Designing a nanobody against an MJ0042-type zinc finger protein

How do you get a grip on a small protein whose surface is mostly exposed strand, with acidic, basic and greasy side chains crowded together? A binder has to satisfy backbone groups and cover hydrocarbon while finding a tolerable neighbour for every charge. That was the problem posed by an MJ0042-type zinc finger domain-containing protein from Alphaproteobacteria.

Here is the target sequence, which may be one domain of the protein: MVQTWKTGPGEDHACPHCGAIYAVTIRRLPAKDRDDAPCVECGKELASWNSTSVPSFKLKTRADGRPA

And here is the starting nanobody: EVQLQASGGGLVQAGGSLRLSCAASGRTSSNNIMAWFRQAPGKEREFVTAINLNGGRTSYTDSVKGRFTISRDNAKNTVYLEMNSLKPEDTAVYYCATAQIAISVNALRASDFDYWGQGTQVTVSS

A model of the two together, with the target as the first chain:
């Protein structure tokens, strides 16, 4: 299982396909969640996980560099 | 800057069906999640269902699974909730909401949603 997002408070995550920037928070679920989330800008995979600690991504900077 | 208009509620007998609509207007192009929540008198607002508008992935709370279906019409900026086999415990005000967030549909919370409709009453009599 490869986790494709950074962990840690205050760190941003960039979409590896279009460069849109997201603020990241971590949520805990009662059971492991195996899933992925598409980028809201380009639709390609932003991140994937298989964990009880799952990321939440709030768009901060659009792919064109403008604020969300 | 987004307005949501929920409609389609009413009074039905147990076992009946309703279709709710949530029409979005204003600046809707960046919202990627539409969801339905419900709130019965004296209870907290609870998650019912959501759809990711980018890929159509859906999530349902366990108590409605197999009975409710969420769908979308992107040309009309509208999502629908088909409610079948309704039970008295489905009685609530149903709210639609929208958000711009990349997250598992299984992890959504009410606080994730930026814009809320006024709600539509669904009453299921026994």
């Amino acid at each position: 299982m490869v986790q494709t997002w950074k962990t840690g408070p205050g760190e941003d995550h960039a979409c590896p396909h279009c460069g849109a920037i997201y603020a990241v928070t971590i949520r805990r679920l009662p059971a492991k969640d195996r899933d992925d989330a598409p980028c809201v800008e380009c639709g390609k995979e932003l991140a994937s996980w298989n964990s009880t600690s799952v990321p939440s991504f709030k768009l901060k900077t659009r792919a064109d560099g403008r604020p969300a | 800057e987004v307005q949501l208009q929920a409609s389609g509620g009413g009074l039905v007998q147990a076992g009946g069906s309703l279709r709710l609509s949530c029409a979005a207007s204003g600046r809707t192009s960046s919202n990627n999640i539409m969801a339905w929540f419900r709130q019965a008198p004296g209870k907290e607002r609870e998650f019912v269902t959501a759809i990711n508008l980018n890929g159509g992935r859906t999530s349902y709370t366990d108590s409605v699974k197999g009975r409710f279906t969420i769908s979308r019409d992107n040309a009309k900026n509208t999502v629908y909730l088909e409610m079948n086999s309704l039970k008295p415990e489905d009685t609530a005000v149903y709210y639609c909401a929208t958000a711009q967030i990349a997250i598992s549909v299984n992890a959504l919370r009410a606080s994730d949603f930026d814009y809320w409709g006024q709600g539509t009453q669904v009453t299921v009599s026994s």

Every structure and every effect of a sequence change that I will describe was computed, and none was measured. Residues are numbered sequentially along each chain, without an antibody numbering scheme.

In the starting model, the binder's CDR3 lay along a target strand, its A102 pairing backbone to backbone with target F57. Binder D112 and D114 formed salt bridges with target R27 and K58, while R57 in CDR2 reached the target's D35 and D36. A script chose the substitutions, and each variant was compared with the parent sequence, meaning the best design up to that point.

We begin in CDR3, where L108I raised predicted binding. Leucine had only grazed target R27, and isoleucine did the same. The difference appeared elsewhere, as binder Q100 gained a backbone hydrogen bond with target L59. Moving the side chain's branch closer to the backbone may have helped settle the loop against the strand. This variant became the parent sequence.

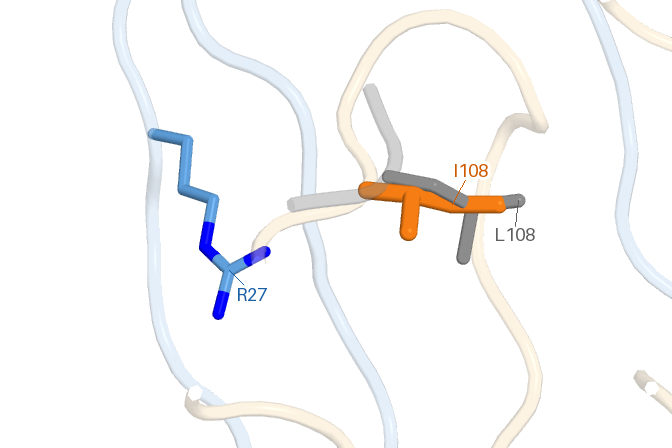
L108I beside target R27, with the old side chain in gray, the new one in orange and the target's residues in blue. Here and below, any dashes link polar atoms that lie close in one sampled model; a bond that most other predictions lack is treated as absent in the text.

What N54K did to predicted binding, relative to the parent sequence, was reduce it. This CDR2 asparagine had brushed target P38 and G43, and the lysine brushed P38 and V40. The lysine found no salt bridge, but such faint contacts do not really explain the loss. Asparagine stayed.

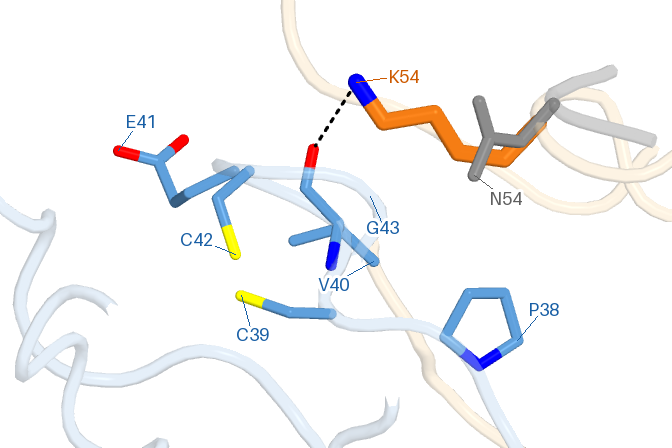
N54K beside the target stretch from P38 to G43.

With S104F in place, the target was predicted to be engaged far worse than by the parent sequence. The CDR3 serine had hydrogen-bonded to target D33 while resting against W49, and with phenylalanine the complex could not be modelled with confidence. I infer that a large ring with no hydroxyl suited neither the space nor the neighbouring acid.

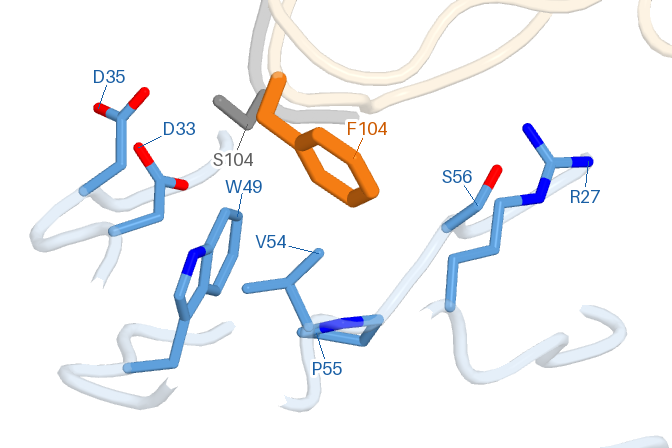
S104F among target residues including D33, D35 and W49.

The D114S variant, modelled with the target, was seemingly a weaker binder. The CDR3 aspartate had formed a salt bridge with target K58, whereas serine held no lasting contact. Binder R57 picked up some packing against target D35, but that apparently could not repay the lost charge pair.

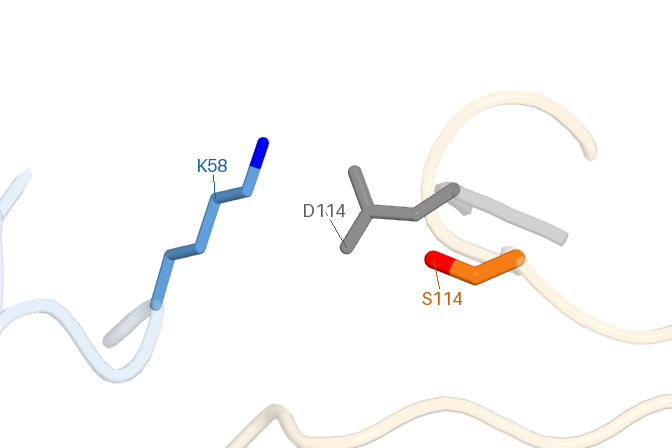
D114S beside target K58.

Given the substitution S30D, the nanobody was expected to bind less strongly. This CDR1 serine had no regular partner on the target, yet the aspartate variant had no reliable placement. A new negative charge near target E41 might have been unwelcome, though the contacts cannot settle that.

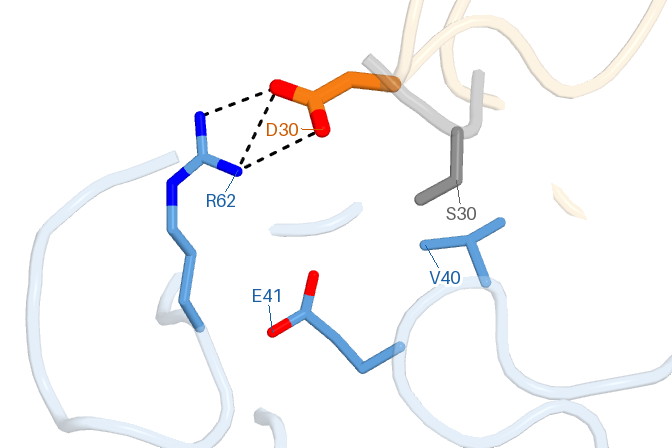
S30D with target V40, E41 and R62.

For predicted binding, the variant combining R27I, S30G and I103A was impaired. In CDR1, binder R27 had lain against target R62 despite their like charges, and isoleucine gave up that contact, while the new glycine just reached target V40. In CDR3, I103 had packed against target R27 and S56, but alanine kept only S56. Binder Q100 also lost its hydrogen bond and packing with target L59. The interface looked thinner, although we cannot assign the loss to any one substitution.

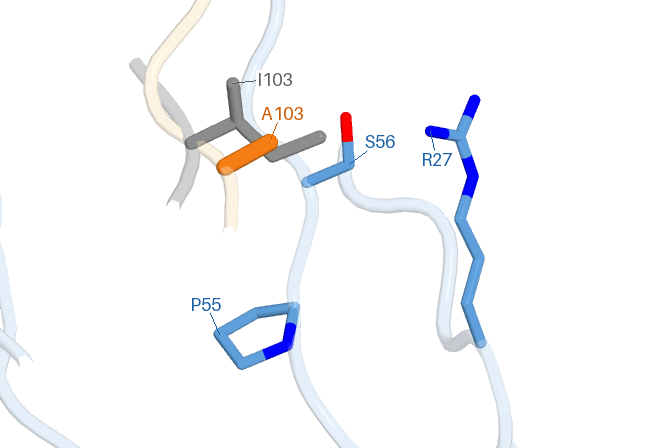
I103A, one substitution of this variant, with target R27, P55 and S56.

Here I101T sharply lowered predicted binding. The CDR3 isoleucine had made only light contact with target V40, S56, F57 and K58, but threonine left the binding arrangement uncertain. Both side chains branch at the first carbon, so branching alone was not enough. The larger, fully nonpolar shape may have supported the loop where it met the strand.

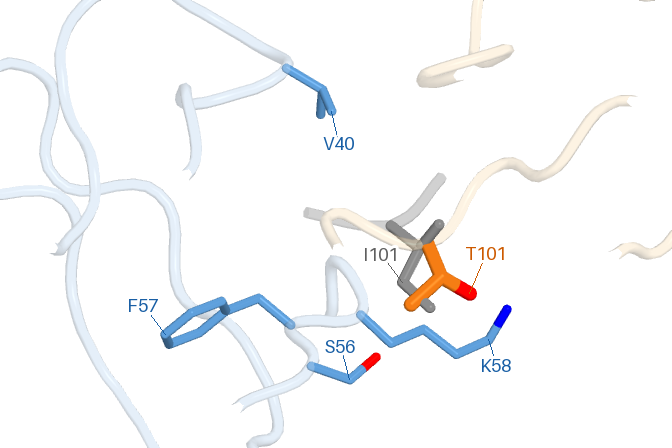
I101T with target V40, S56, F57 and K58.

The predicted effect of N32I was to weaken binding. This CDR1 asparagine had just skimmed target V40, and isoleucine might seem a natural partner for a valine. Yet the variant yielded no trustworthy model of the complex. Perhaps a bulky, branched group fitted poorly at this point in the loop.

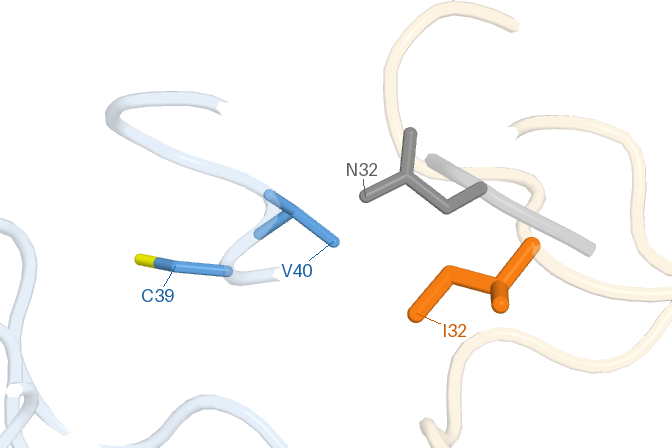
N32I beside target C39 and V40.

With N52R in place, the modelled nanobody engaged the target better than the parent sequence did. The CDR2 asparagine had scarcely reached target P38. Arginine packed against that proline, formed a salt bridge with D35 and hydrogen-bonded to the backbone of D36. Its length and positive, hydrogen-donating tip plausibly suited this acidic strand. N52R joined L108I in the parent sequence.

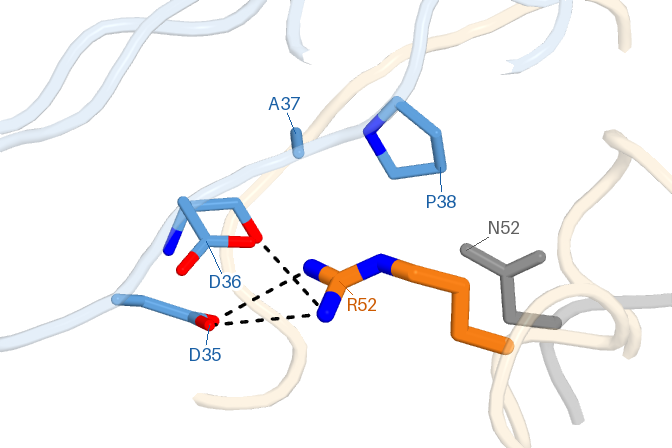
N52R with target D35, D36, A37 and P38.

The I103D variant came out of the modelling as a much weaker binder. Isoleucine at this CDR3 position had rested on target S56, and with aspartate no dependable arrangement emerged. Although target R27 was nearby, the likely cost was pressing a carboxylate, which holds water tightly, into a spot that hydrocarbon had filled.

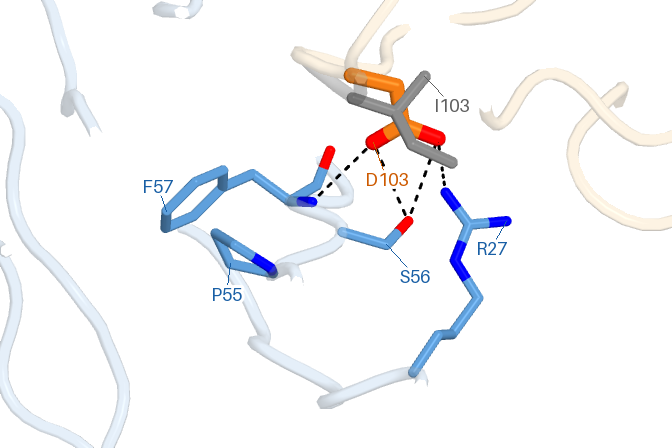
I103D with target R27, P55, S56 and F57.

Once changed by A102E, the nanobody was predicted to bind far less strongly. The CDR3 backbone hydrogen bond to target F57 survived, but the alanine's packing on F57 gave way to glutamate lying against A37, P38 and V40. Binder N31 lost its hold on V40, and binder R52 came off P38. So the new side chain touched more of the target, but it seems to have put a charge on a nonpolar patch and displaced its neighbours.

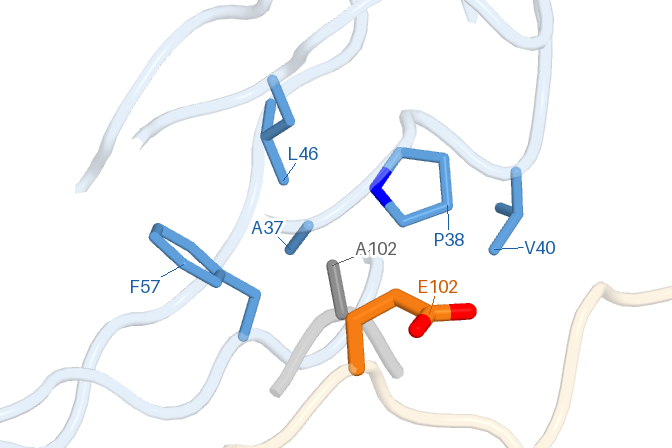
A102E among target A37, P38, V40, L46 and F57.

In computed binding, the variant carrying R27Y, V105A and I108P was badly impaired. Tyrosine in CDR1 left the neighbourhood of target R62 and found no stable partner. In CDR3, proline grazed target R27 as isoleucine had, and the backbone of A105 gained a hydrogen bond to target D35, as did binder S104. Against that, binder D112 lost its salt bridge with target R27, binder N54 came off P38, and binder Q100 stopped packing on L59. Proline could have reshaped the loop, but its part was not isolated.

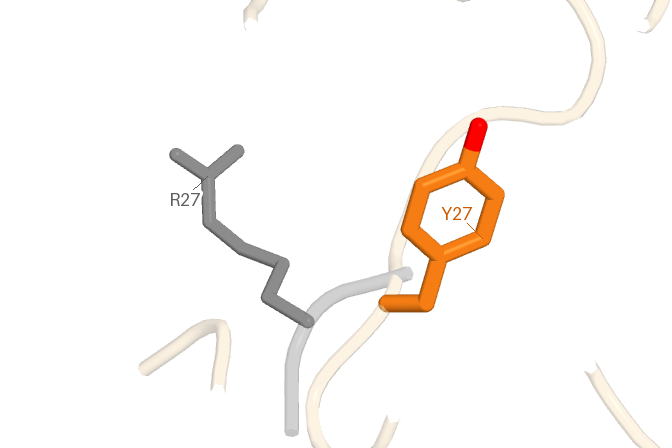
R27Y, with the old binder laid onto the new pose and no target residue close enough to draw.

Back in CDR3, I101M greatly lowered predicted binding. Methionine packed on target K58, just as isoleucine did in the current parent sequence. Binder S104 and V105 even gained hydrogen bonds to target D35, and binder R57 a salt bridge with D36. But binder N31 let go of V40, and binder Q100 lost its backbone bond to L59. Taken with the threonine variant, this suggests that the position needed isoleucine's shape as well as its greasiness.

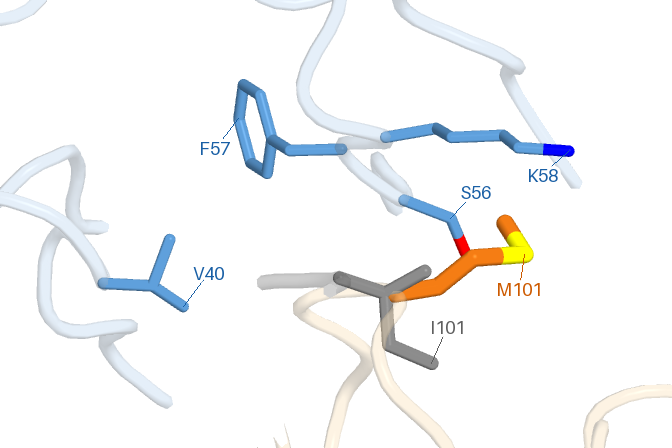
I101M with target V40, S56, F57 and K58.

What R57S did was reduce predicted binding. This CDR2 arginine had lain against target D35, formed a salt bridge with it and hydrogen-bonded to the backbone of R34. Serine kept none of that, and binder R52 also lost its bond to the backbone of D36. A new hydrogen bond from binder S104 to D35 apparently fell short, so the acidic strand seemed to favor keeping both arginines.

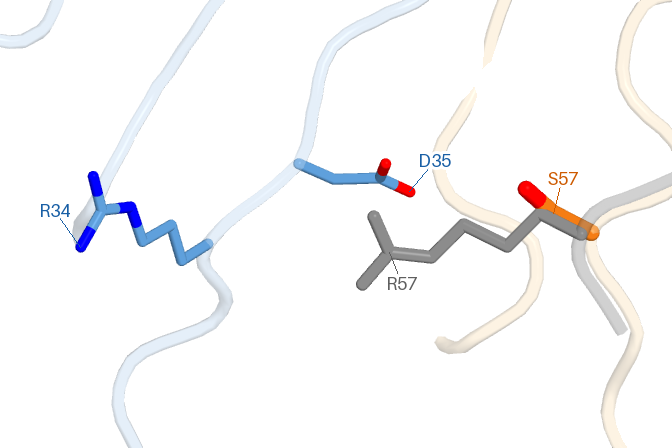
R57S beside target R34 and D35.

With N54G, R57L and R109M in place, the target was predicted to be engaged less well. Binder N54 had by now been packing on target P38 and hydrogen-bonding to the backbone of G43, and glycine did neither. Leucine gave up the arginine's contacts with target R34 and D35. In CDR3, methionine kept the packing on target R27 without the charge repulsion, and binder S104 drew closer to D35. The lost CDR2 contacts may have outweighed any relief, but R109M was not tested alone.

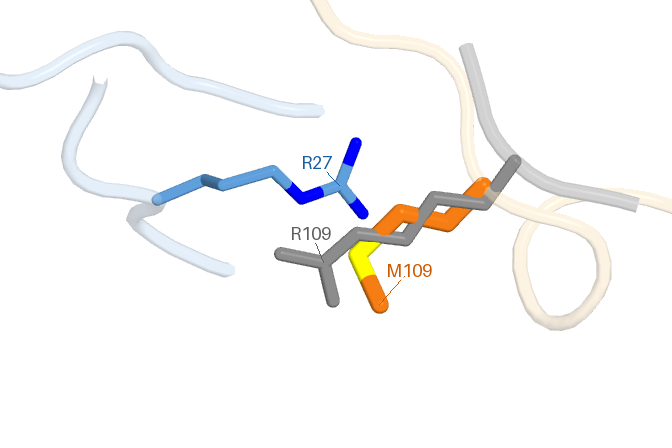
R109M, one substitution of this variant, beside target R27.

The N32S variant, modelled in the complex, was seemingly a stronger binder. Asparagine had been at the fringe of target V40, and serine made no persistent contact at all, but the neighbouring binder N31 gained packing on target G43. Remembering the isoleucine variant, I infer that a small side chain here let CDR1 seat itself more comfortably. N32S was carried into the parent sequence.

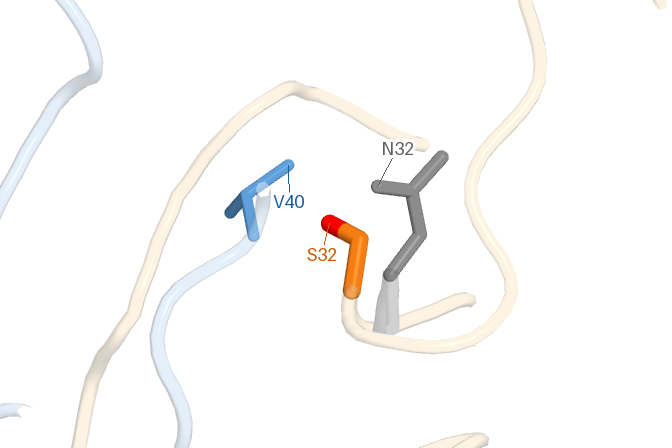
N32S beside target V40.

With the substitutions N54R, N106L and A107G, the nanobody was expected to bind more strongly. In CDR2, arginine preserved the asparagine's contact with target P38 and its hydrogen bond to the G43 backbone, and added packing on G43. In CDR3, leucine traded a hydrogen bond to target D33 for packing on L29 and D33, while glycine kept the backbone bond to target R27. Binder E1 gained a salt bridge with target R62, and binder N31 and R52 added packing on P38 and A37 respectively, though binder R57 lost its bond to R34. Broader packing may explain the gain, but the credit belongs to the set, particularly as lysine at position 54 had fared worse. All three were kept.

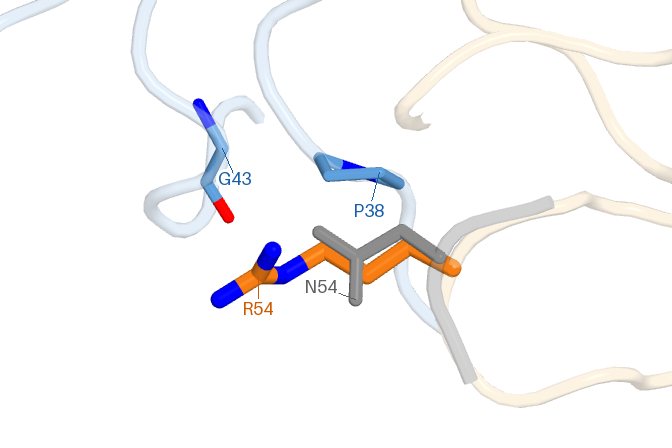
N54R, one substitution of this variant, with target P38 and G43.

That variant was the best overall, carrying N32S, N52R, N54R, N106L, A107G and L108I. Its interface was modelled with confidence, and its predicted binding was far better than that of the starting nanobody.

Here is its sequence: EVQLQASGGGLVQAGGSLRLSCAASGRTSSNSIMAWFRQAPGKEREFVTAIRLRGGRTSYTDSVKGRFTISRDNAKNTVYLEMNSLKPEDTAVYYCATAQIAISVLGIRASDFDYWGQGTQVTVSS

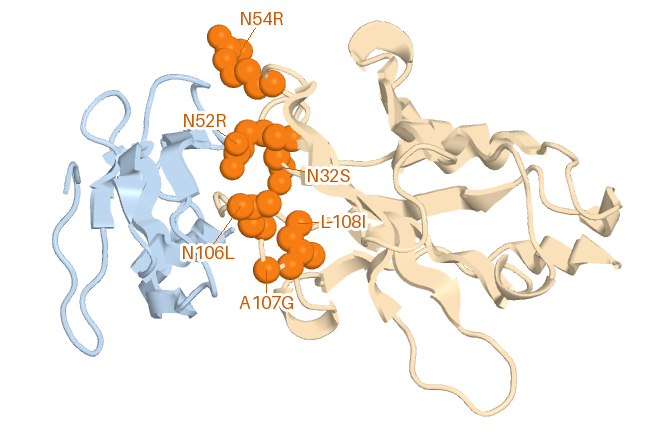
The whole final complex, with the target in pale blue, the binder in pale orange and the side chains that differ from the start as orange spheres.

So what does this target want? The predictions favor a CDR3 that pairs its backbone with target F57 and L59, through binder A102 and Q100. Around that pairing they favor isoleucine at binder positions 101 and 103, a small nonpolar residue at 102, and a small hydrogen-bond donor at 104 for target D33. Isoleucine was modelled as better than leucine at 108.

They also favor matched charges, with binder arginines at 52 and 57 facing the acidic stretch from target D33 to D36, and an aspartate at 114 facing target K58. The best design kept binder D112 paired with target R27 as well. Near the target's P38 to G43 segment, the models prefer a small residue at binder position 32, with N31 lying against the surface. R54, L106 and G107 are supported only as a group.

What the predictions advise against is acid at binder positions 30, 102 or 103, bulk at 32 or 104, lysine at 54, and giving up the salt bridges at 57 or 114. They also warn against replacing I101, even with something that looks chemically close.